Student: What is the target, and where does the antibody sit?

Tutor: It is a 4Fe-4S ferredoxin-type domain-containing protein from a Nonomuraea species. The site spans an arginine-rich stretch, a glycine-containing loop and a helix. Everything said here about binding, structures and outcomes alike, is computed rather than measured.

Student: The target sequence is: MSRAPDPLEEYHGLHVAPPQEGHERIAWASPAARCVRFRVRRHTCSGCAPCYEVCVAGGLSFVRRSADGVVHETVWTLTAETERIWGALLRGEAR

The starting Fv is: VH: EVQLVESGGGLVQPGGSLRLSCATSGYTSDGYSVHWVRQAPGKGLEWVASIFVYVGIINYNQRFKGRFTISLDKSKRTAYLQMNSLRAEDTAVYYCASAEVSALDYWGQGTLVTVSS VL: DIQMTQSPSSLSASVGDRVTITCRASQSLDDFDDIDLHWYQQKPGKAPKVLISYVSELESGVPSRFSGSGSGTDFTLTISSLQPEDFATYYCQHYLDGIATFGQGTKVEIK

Predicted starting complex, target first:
């Protein structure tokens, strides 16, 4: 059962939904070594923890999670899989 | 600085084989991709194949299906293009190029492959 | 599979002219926050070099007379005041999941 929005919850950007019962467990890994550059394509609210980012490096994409000074990544993969993970995070279907 | 150097071009008869090499230097990690791009005399650029160094995923232009194989030796930081069953229309300058994201940021000087009797 | 079609195939222009080159994708590229559409300049006997990345971002050292724009299926490279060193062949290129697709090129010649 969903609750009514908390009036103190202000819009600060895109948010992930709370994890649903039976959600997929994403295999978070330590960040891979990368060259000088990568690009952030989109991200969740930067003032919230965790903050999630869709990134591209070396021509591959991944989701980056930042919380409490700790960074994790999904495996670097093709666009369709990264987009699947991103959508699942936003809907609470993965964490 | 990042540098790419192709080698292995030359004259080869139709039906022959040739292996091109692309030596990379200056990258501090495996977070890049290597591409082969060719250019026939007086013609435009034609993408041939790519390999993601970190994960080893390979892509080919279907035009070259079964004749060309890209591979990578990480310890030598060298990508290869094995070309088999060569034809006159494969005559071109073959460039290797690399991408840190999605643009081909760095290019080698090219190596000429001539397929002729 | 996405095809890239450039026009014109060639053009003649004078120093100081405004030049526009177009690149058309066979389907919309608007599915991403960044559009992986890049422009390259190639001079005879040389390897290509990246001129503009992600539709409109000038690479380091590229003069401000170059600009890129576009969305959907239609993209343009503009040279606002053509200089002698700008006579070259220009390519657009789209990237998706390891596949680089080039337009056929546009040769810019001195009139």
């Amino acid at each position: 059962m969903s609750r009514a929005p908390d009036p103190l919850e202000e819009y600060h950007g895109l948010h992930v939904a709370p994890p649903q019962e039976g959600h997929e467990r994403i295999a978070w890994a330590s960040p891979a070594a990368r060259c000088v550059r990568f690009r952030v394509r989109r991200h969740t609210c930067s003032g919230c923890a965790p903050c999630y980012e869709v990134c591209v490096a070396g021509g591959l994409s991944f989701v980056r999670r930042s919380a409490d000074g700790v960074v994790h990544e999904t495996v670097w993969t093709l666009t369709a899989e990264t987009e699947r993970i991103w959508g699942a995070l936003l809907r609470g279907e993965a964490r | 600085e990042v540098q790419l150097v192709e080698s292995g071009g030359g004259l080869v008869q139709p039906g022959g084989s040739l292996r091109l090499s692309c030596a990379t230097s200056g990258y501090t990690s495996d977070g890049y991709s290597v591409h082969w791009v060719r250019q026939a005399p007086g013609k435009g650029l034609e993408w041939v194949a790519s390999i993601f160094v970190y994960v080893g995923i390979i892509n080919y232009n279907q035009r070259f299906k079964g004749r060309f194989t890209i591979s990578l030796d990480k310890s030598k930081r060298t990508a290869y293009l094995q070309m088999n069953s060569l034809r006159a229309e494969d005559t071109a300058v073959y460039y290797c190029a690399s991408a840190e994201v999605s643009a081909l940021d760095y290019w080698g000087q090219g190596t000429l492959v001539t397929v002729s009797s | 599979d996405i095809q890239m079609t450039q026009s014109p195939s060639s053009l003649s222009a004078s120093v100081g002219d405004r030049v526009t080159i177009t690149c058309r994708a066979s389907q919309s590229l608007d599915d991403f926050d960044d559009i992986d559409l890049h422009w390259y300049q190639q001079k005879p006997g040389k390897a290509p070099k990246v001129l503009i990345s992600y539709v409109s971002e000038l690479e380091s050292g590229v003069p401000s007379r170059f600009s890129g724009s576009g969305s959907g299926t239609d993209f343009t490279l503009t040279i606002s005041s053509l200089q002698p060193e700008d006579f070259a062949t220009y390519y657009c290129q789209h990237y998706l999941d390891g596949i680089a697709t080039f337009g056929q090129g546009t040769k810019v010649e001195i009139k």

Tutor: Numbering is sequential along each chain. Binder residues carry VH or VL; all others are the target's.

Student: The first trial puts serine in place of VH Gly31, phenylalanine in place of VH Tyr32 and asparagine in place of VL Asp34. What happens?

Tutor: The original VH pair only grazes the target, while the aspartate forms salt bridges with Arg39 and Arg41. Predicted affinity falls sharply. Serine hydrogen-bonds to Arg34's backbone, but asparagine trades both bridges for hydrogen bonds. Lost charge pairing may contribute, though no mutation is isolated.

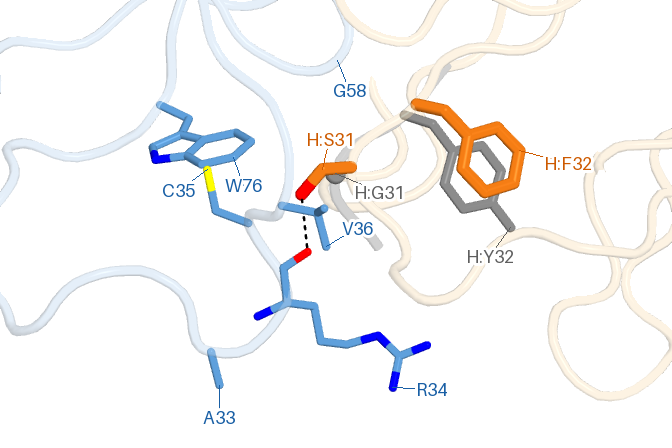
Serine in place of VH Gly31 and phenylalanine in place of VH Tyr32 near Arg34 and Trp76, with old side chains gray, new ones orange and target residues blue. Each close-up shows one of several predicted models, with close polar atoms joined by dashes; the text goes by what most predictions agree on, which may be fewer bonds.

Student: What about isoleucine in place of VH Phe52, which lies against Gly58, Gly59 and Leu60?

Tutor: Predicted affinity rises, making this the parent for subsequent mutations. Isoleucine keeps only Leu60, while VH Gly31 and VH Tyr54 gain hydrogen bonds to Arg34. Less bulk may let the neighboring loops settle.

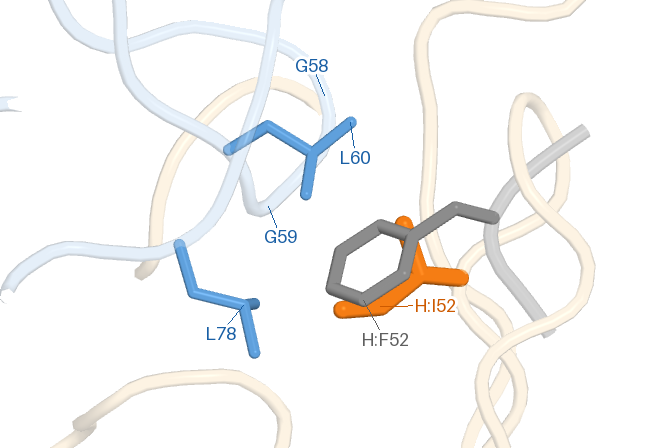
Isoleucine in place of VH Phe52, near Gly58, Gly59 and Leu60.

Student: And methionine in place of VL Phe32, lysine in place of VL Asp34 and tyrosine in place of VL Asp97?

Tutor: The originals respectively touch Thr79 and Glu83, pair with Arg39, and hydrogen-bond to Thr79. Predicted affinity falls steeply, and the pose is too uncertain to read. Lysine near arginines plausibly brings repulsion.

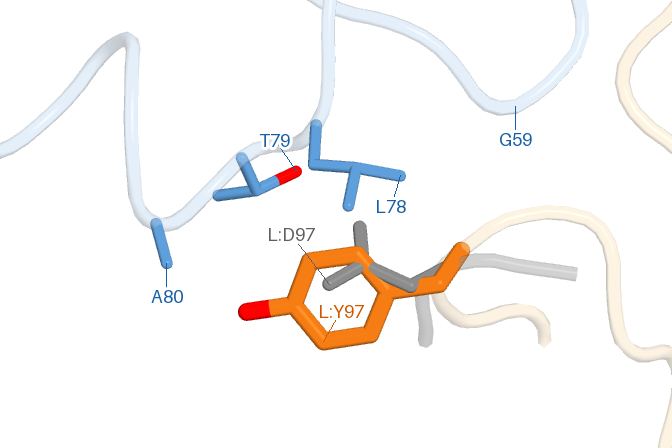
Tyrosine in place of VL Asp97, near Leu78 and Thr79.

Student: What about phenylalanine in place of VL Asp31, which just brushes Arg42?

Tutor: Predicted affinity rises, and this becomes the parent. The new CDR-L1 ring meets Arg41, Ser61, Thr79 and Glu83, while VL Phe32 shifts onto Val54, Thr82 and Trp86. Together they probably bury more surface.

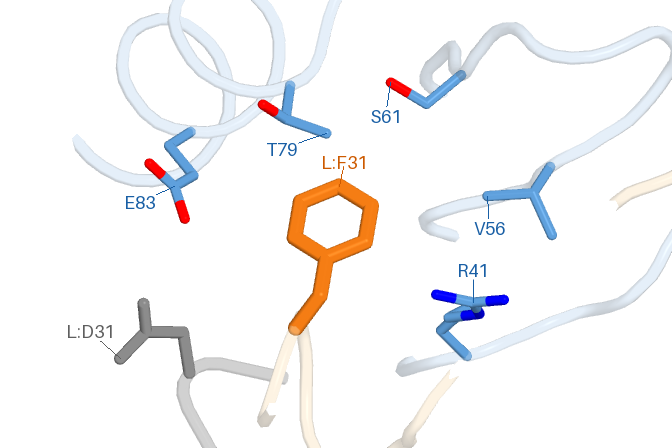
Phenylalanine in place of VL Asp31 near Arg41, Ser61 and Glu83, with the old binder overlaid on the new pose.

Student: And phenylalanine in place of VH Ser29, glycine in place of VH Asp30 and tyrosine in place of VL Phe32?

Tutor: The serine hydrogen-bonds to Arg34's backbone, the aspartate hardly reaches Arg34, and VL Phe32 nestles among Arg41, Arg42, Val54, Thr82, Glu83 and Trp86. Predicted affinity falls sharply. The hydrogen bond disappears, and tyrosine touches only Thr79 and Glu83. Its hydroxyl may resist burial, but the VH mutations could also matter.

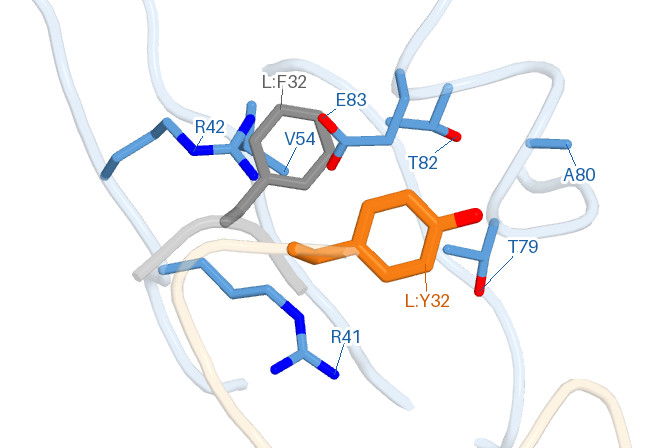
Tyrosine in place of VL Phe32, near Val54, Thr79 and Glu83.

Student: Does tryptophan in place of VL Phe32 suit that same pocket?

Tutor: Predicted affinity falls. Tryptophan misses Thr82 and Trp86, and VL Phe31 loses Arg41 and Ser61, suggesting that the larger ring fits less well.

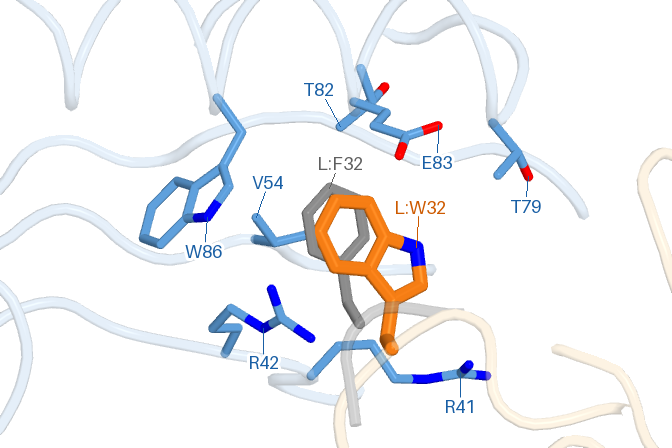
Tryptophan in place of VL Phe32, near Val54, Glu83 and Trp86.

Student: How about tyrosine in place of VH Gly31, serine in place of VL Phe31 and arginine in place of VL Leu96?

Tutor: The glycine shares a backbone hydrogen bond with Arg34, the ring spans Arg41 to Glu83, and the leucine touches Thr79. Predicted affinity holds about level, so the parent stays. Tyrosine reaches Ala32, Val36 and Trp76, perhaps offsetting the packing lost at both VL positions.

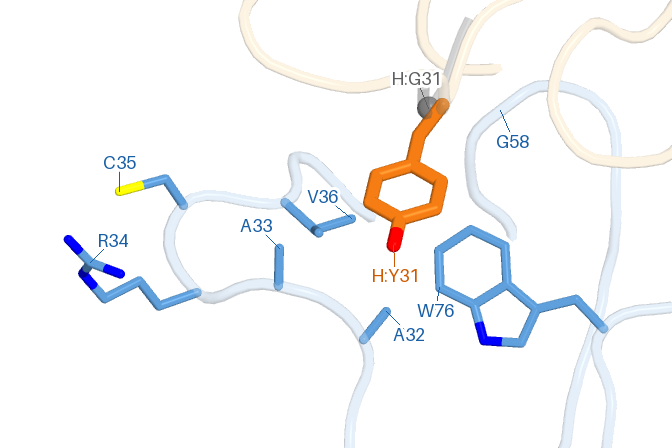
Tyrosine in place of VH Gly31, near Ala32, Val36 and Trp76.

Student: And glutamine in place of VL Tyr95, which hydrogen-bonds to Gly59's backbone?

Tutor: Predicted affinity is essentially unchanged. Glutamine makes no lasting contact, so that bond seems dispensable here.

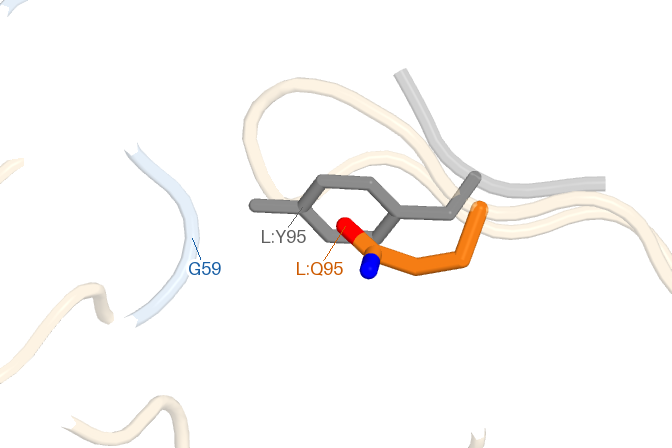
Glutamine in place of VL Tyr95, near Gly59.

Student: What about lysine in place of VH Ile57, which rests on Leu78?

Tutor: Here predicted affinity falls. Lysine still touches Leu78, but its charge probably suits this nonpolar neighbor poorly.

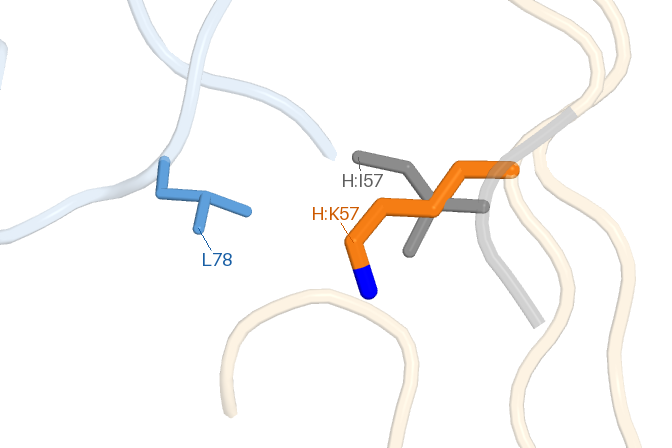
Lysine in place of VH Ile57, near Leu78.

Student: And tryptophan in place of VH Ser33, which skims Gly58?

Tutor: Predicted affinity falls a long way. Tryptophan hydrogen-bonds to Gly59's backbone, yet both CDR-L1 phenylalanines lose some contacts. Its bulk may shift the whole Fv.

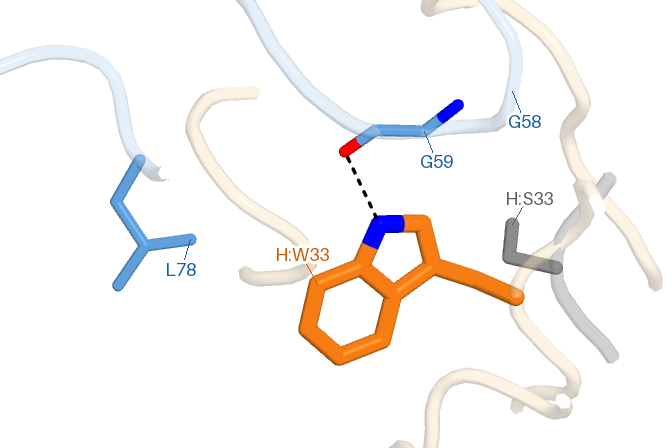
Tryptophan in place of VH Ser33, near Gly58 and Gly59.

Student: What does leucine in place of VL Tyr95, Gly59's partner, do?

Tutor: Predicted affinity stays about the same, and the parent is kept. Like glutamine, leucine finds no stable contact, again suggesting this side chain contributes little.

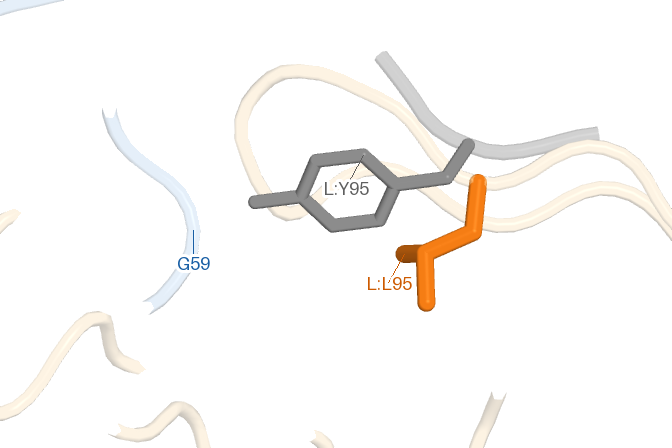
Leucine in place of VL Tyr95, near Gly59.

Student: And glutamine in place of VH Tyr54, which touches Arg34, Leu60 and Trp76?

Tutor: Predicted affinity hardly moves, so tyrosine stays. Glutamine retains Leu60 and Trp76, which apparently suffices.

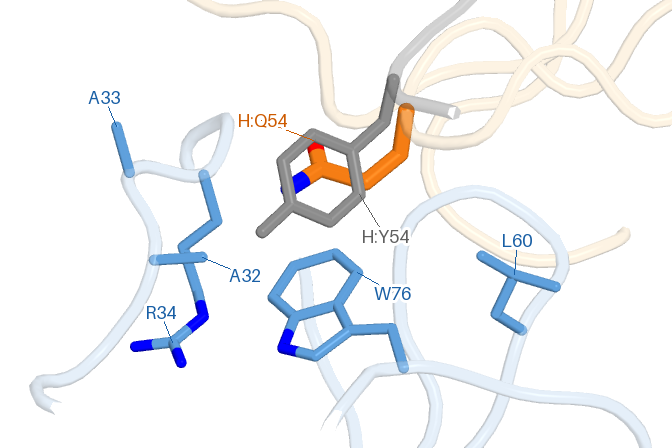
Glutamine in place of VH Tyr54, near Arg34, Leu60 and Trp76.

Student: How about leucine in place of VH Glu100, which forms CDR-H3's salt bridge with Arg37?

Tutor: Predicted affinity falls. Leucine lies against Arg37 and keeps a backbone hydrogen bond to Gly58, so the missing charge is the likely cost.

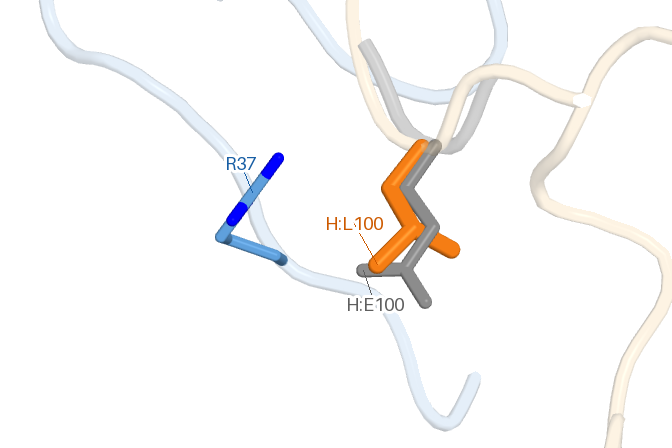
Leucine in place of VH Glu100, near Arg37.

Student: And asparagine in place of VH Ile52, asparagine in place of VL Asp34 and isoleucine in place of VL Gly98?

Tutor: In the parent, the isoleucine touches Leu60, the aspartate pairs with Arg39 and Arg41, and the glycine has no regular partner. Predicted affinity rises, and all three carry forward. VH Asn52 and VL Asn34 hydrogen-bond to the backbones of Gly58 and Arg41, respectively. VL Ile98 bonds backbone to backbone with Gly59 and covers Leu60. Glycines leave their backbone accessible, which may favor this grip, but no single mutation can take the credit.

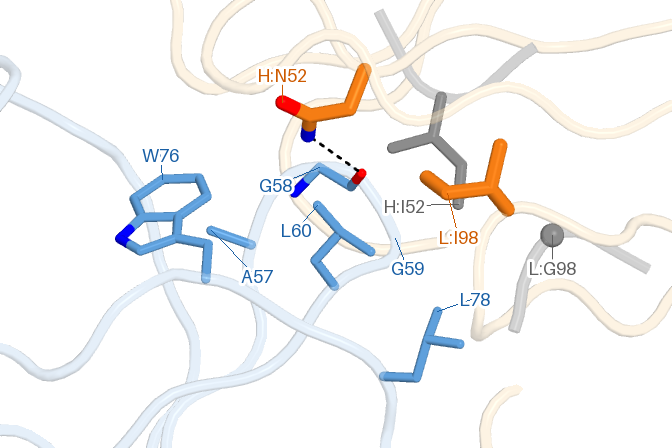
Asparagine in place of VH Ile52 and isoleucine in place of VL Gly98, near Gly58, Gly59 and Leu60.

Student: What about arginine in place of VL Phe32, histidine in place of VL Tyr54 and glycine in place of VL Leu96?

Tutor: The originals contact the Val54 pocket, Arg39 and Thr79, respectively. Predicted affinity falls. Arginine pairs with Glu83 but sits near the like-charged Arg42, histidine keeps Arg39, and glycine loses Thr79. Repulsion and lost packing may both count.

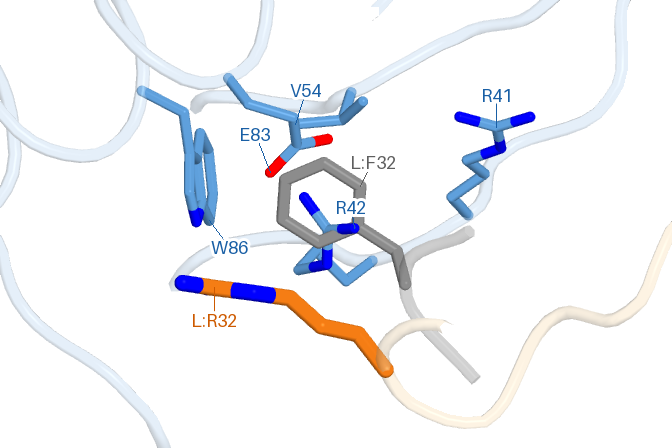
Arginine in place of VL Phe32, near Arg42 and Glu83.

Student: And isoleucine in place of VH Gly31, whose backbone now hydrogen-bonds to Gly58?

Tutor: Predicted affinity falls steeply. Isoleucine reaches Val36 and Trp76, but that bond goes, as do the Gly58 contacts of VH Ser33 and VH Val101. An earlier combination tolerates tyrosine here, so the trouble may be branching or this parent's closer fit.

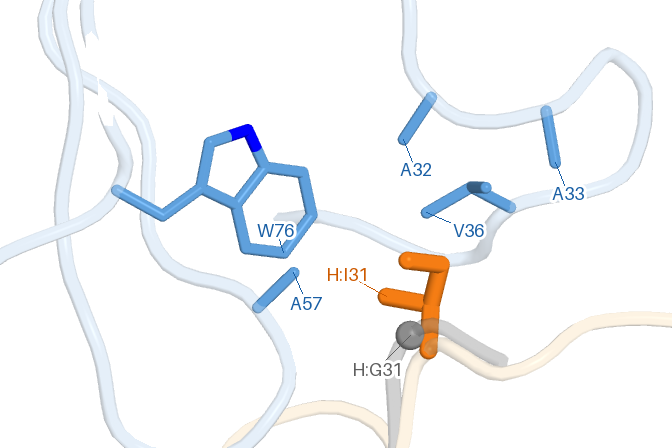
Isoleucine in place of VH Gly31, near Val36 and Trp76.

Student: How about valine in place of VH Ser33, proline in place of VH Ile57 and leucine in place of VL Tyr95?

Tutor: The originals lie against Gly58, Leu60 and Gly59, and the tyrosine also hydrogen-bonds to Gly58. Predicted affinity falls sharply. Proline and leucine still pack and valine only grazes, while Gly58 loses its bonds to the tyrosine, VH Gly31 and VH Asn52. Disruption of that network is a likely cause.

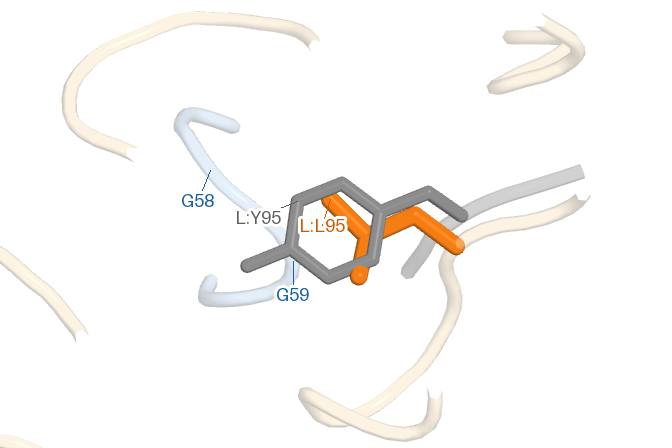
Leucine in place of VL Tyr95, near Gly58 and Gly59.

Student: And tyrosine in place of VL Ile98, which holds Gly59 and Leu60?

Tutor: Predicted affinity falls. Tyrosine touches Leu60 and Leu78 but loses the backbone bond to Gly59, perhaps because the ring needs more room.

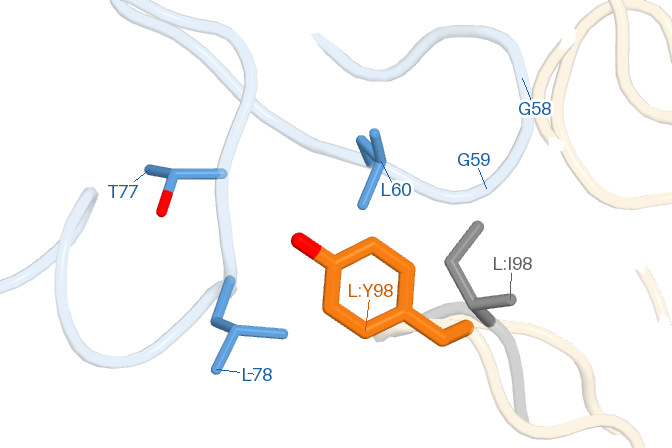
Tyrosine in place of VL Ile98, near Gly59, Leu60 and Leu78.

Student: Which design comes out best?

Tutor: The one with VH Asn52, VL Phe31, VL Asn34 and VL Ile98. Its predicted affinity is far above the start's, and its interface is confidently modelled.

Its sequence is: VH: EVQLVESGGGLVQPGGSLRLSCATSGYTSDGYSVHWVRQAPGKGLEWVASINVYVGIINYNQRFKGRFTISLDKSKRTAYLQMNSLRAEDTAVYYCASAEVSALDYWGQGTLVTVSS VL: DIQMTQSPSSLSASVGDRVTITCRASQSLDFFDNIDLHWYQQKPGKAPKVLISYVSELESGVPSRFSGSGSGTDFTLTISSLQPEDFATYYCQHYLDIIATFGQGTKVEIK

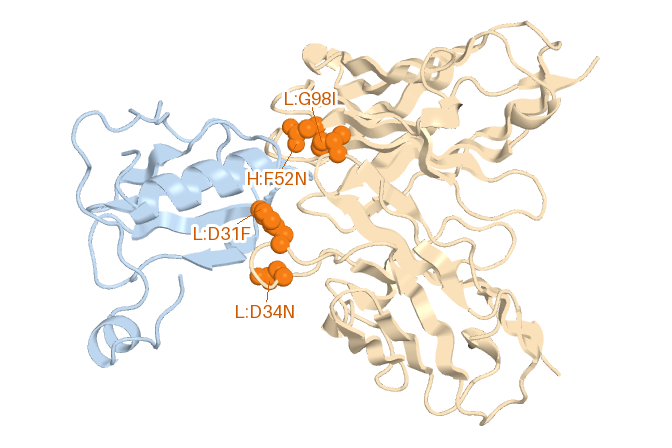
The final complex, with the target pale blue, the binder pale orange and side chains that differ from the start as orange spheres.

Student: So what does this target want from a binder?

Tutor: The predictions favor phenylalanines at VL 31 and VL 32, packed between the target's strands and helix. They favor acidic partners for the arginines, most directly VH Glu100 for Arg37, although VL 34 can be a neutral hydrogen-bonding residue in the best combination. Around Gly58, Gly59 and Leu60, they favor hydrogen bonds to the backbone and compact packing, supplied by VH Gly31, VH Ser33, VH Asn52, VH Val101, VL Asp97 and VL Ile98. VH 54 and VL 95 look tolerant when changed alone in an earlier parent.

The predictions disfavor tryptophan at VH 33 or VL 32, isoleucine at VH 31, tyrosine at VL 98 and lysine against Leu78, and probably positive charges facing the arginines. A new contact tends to raise predicted affinity only when the surrounding fit survives.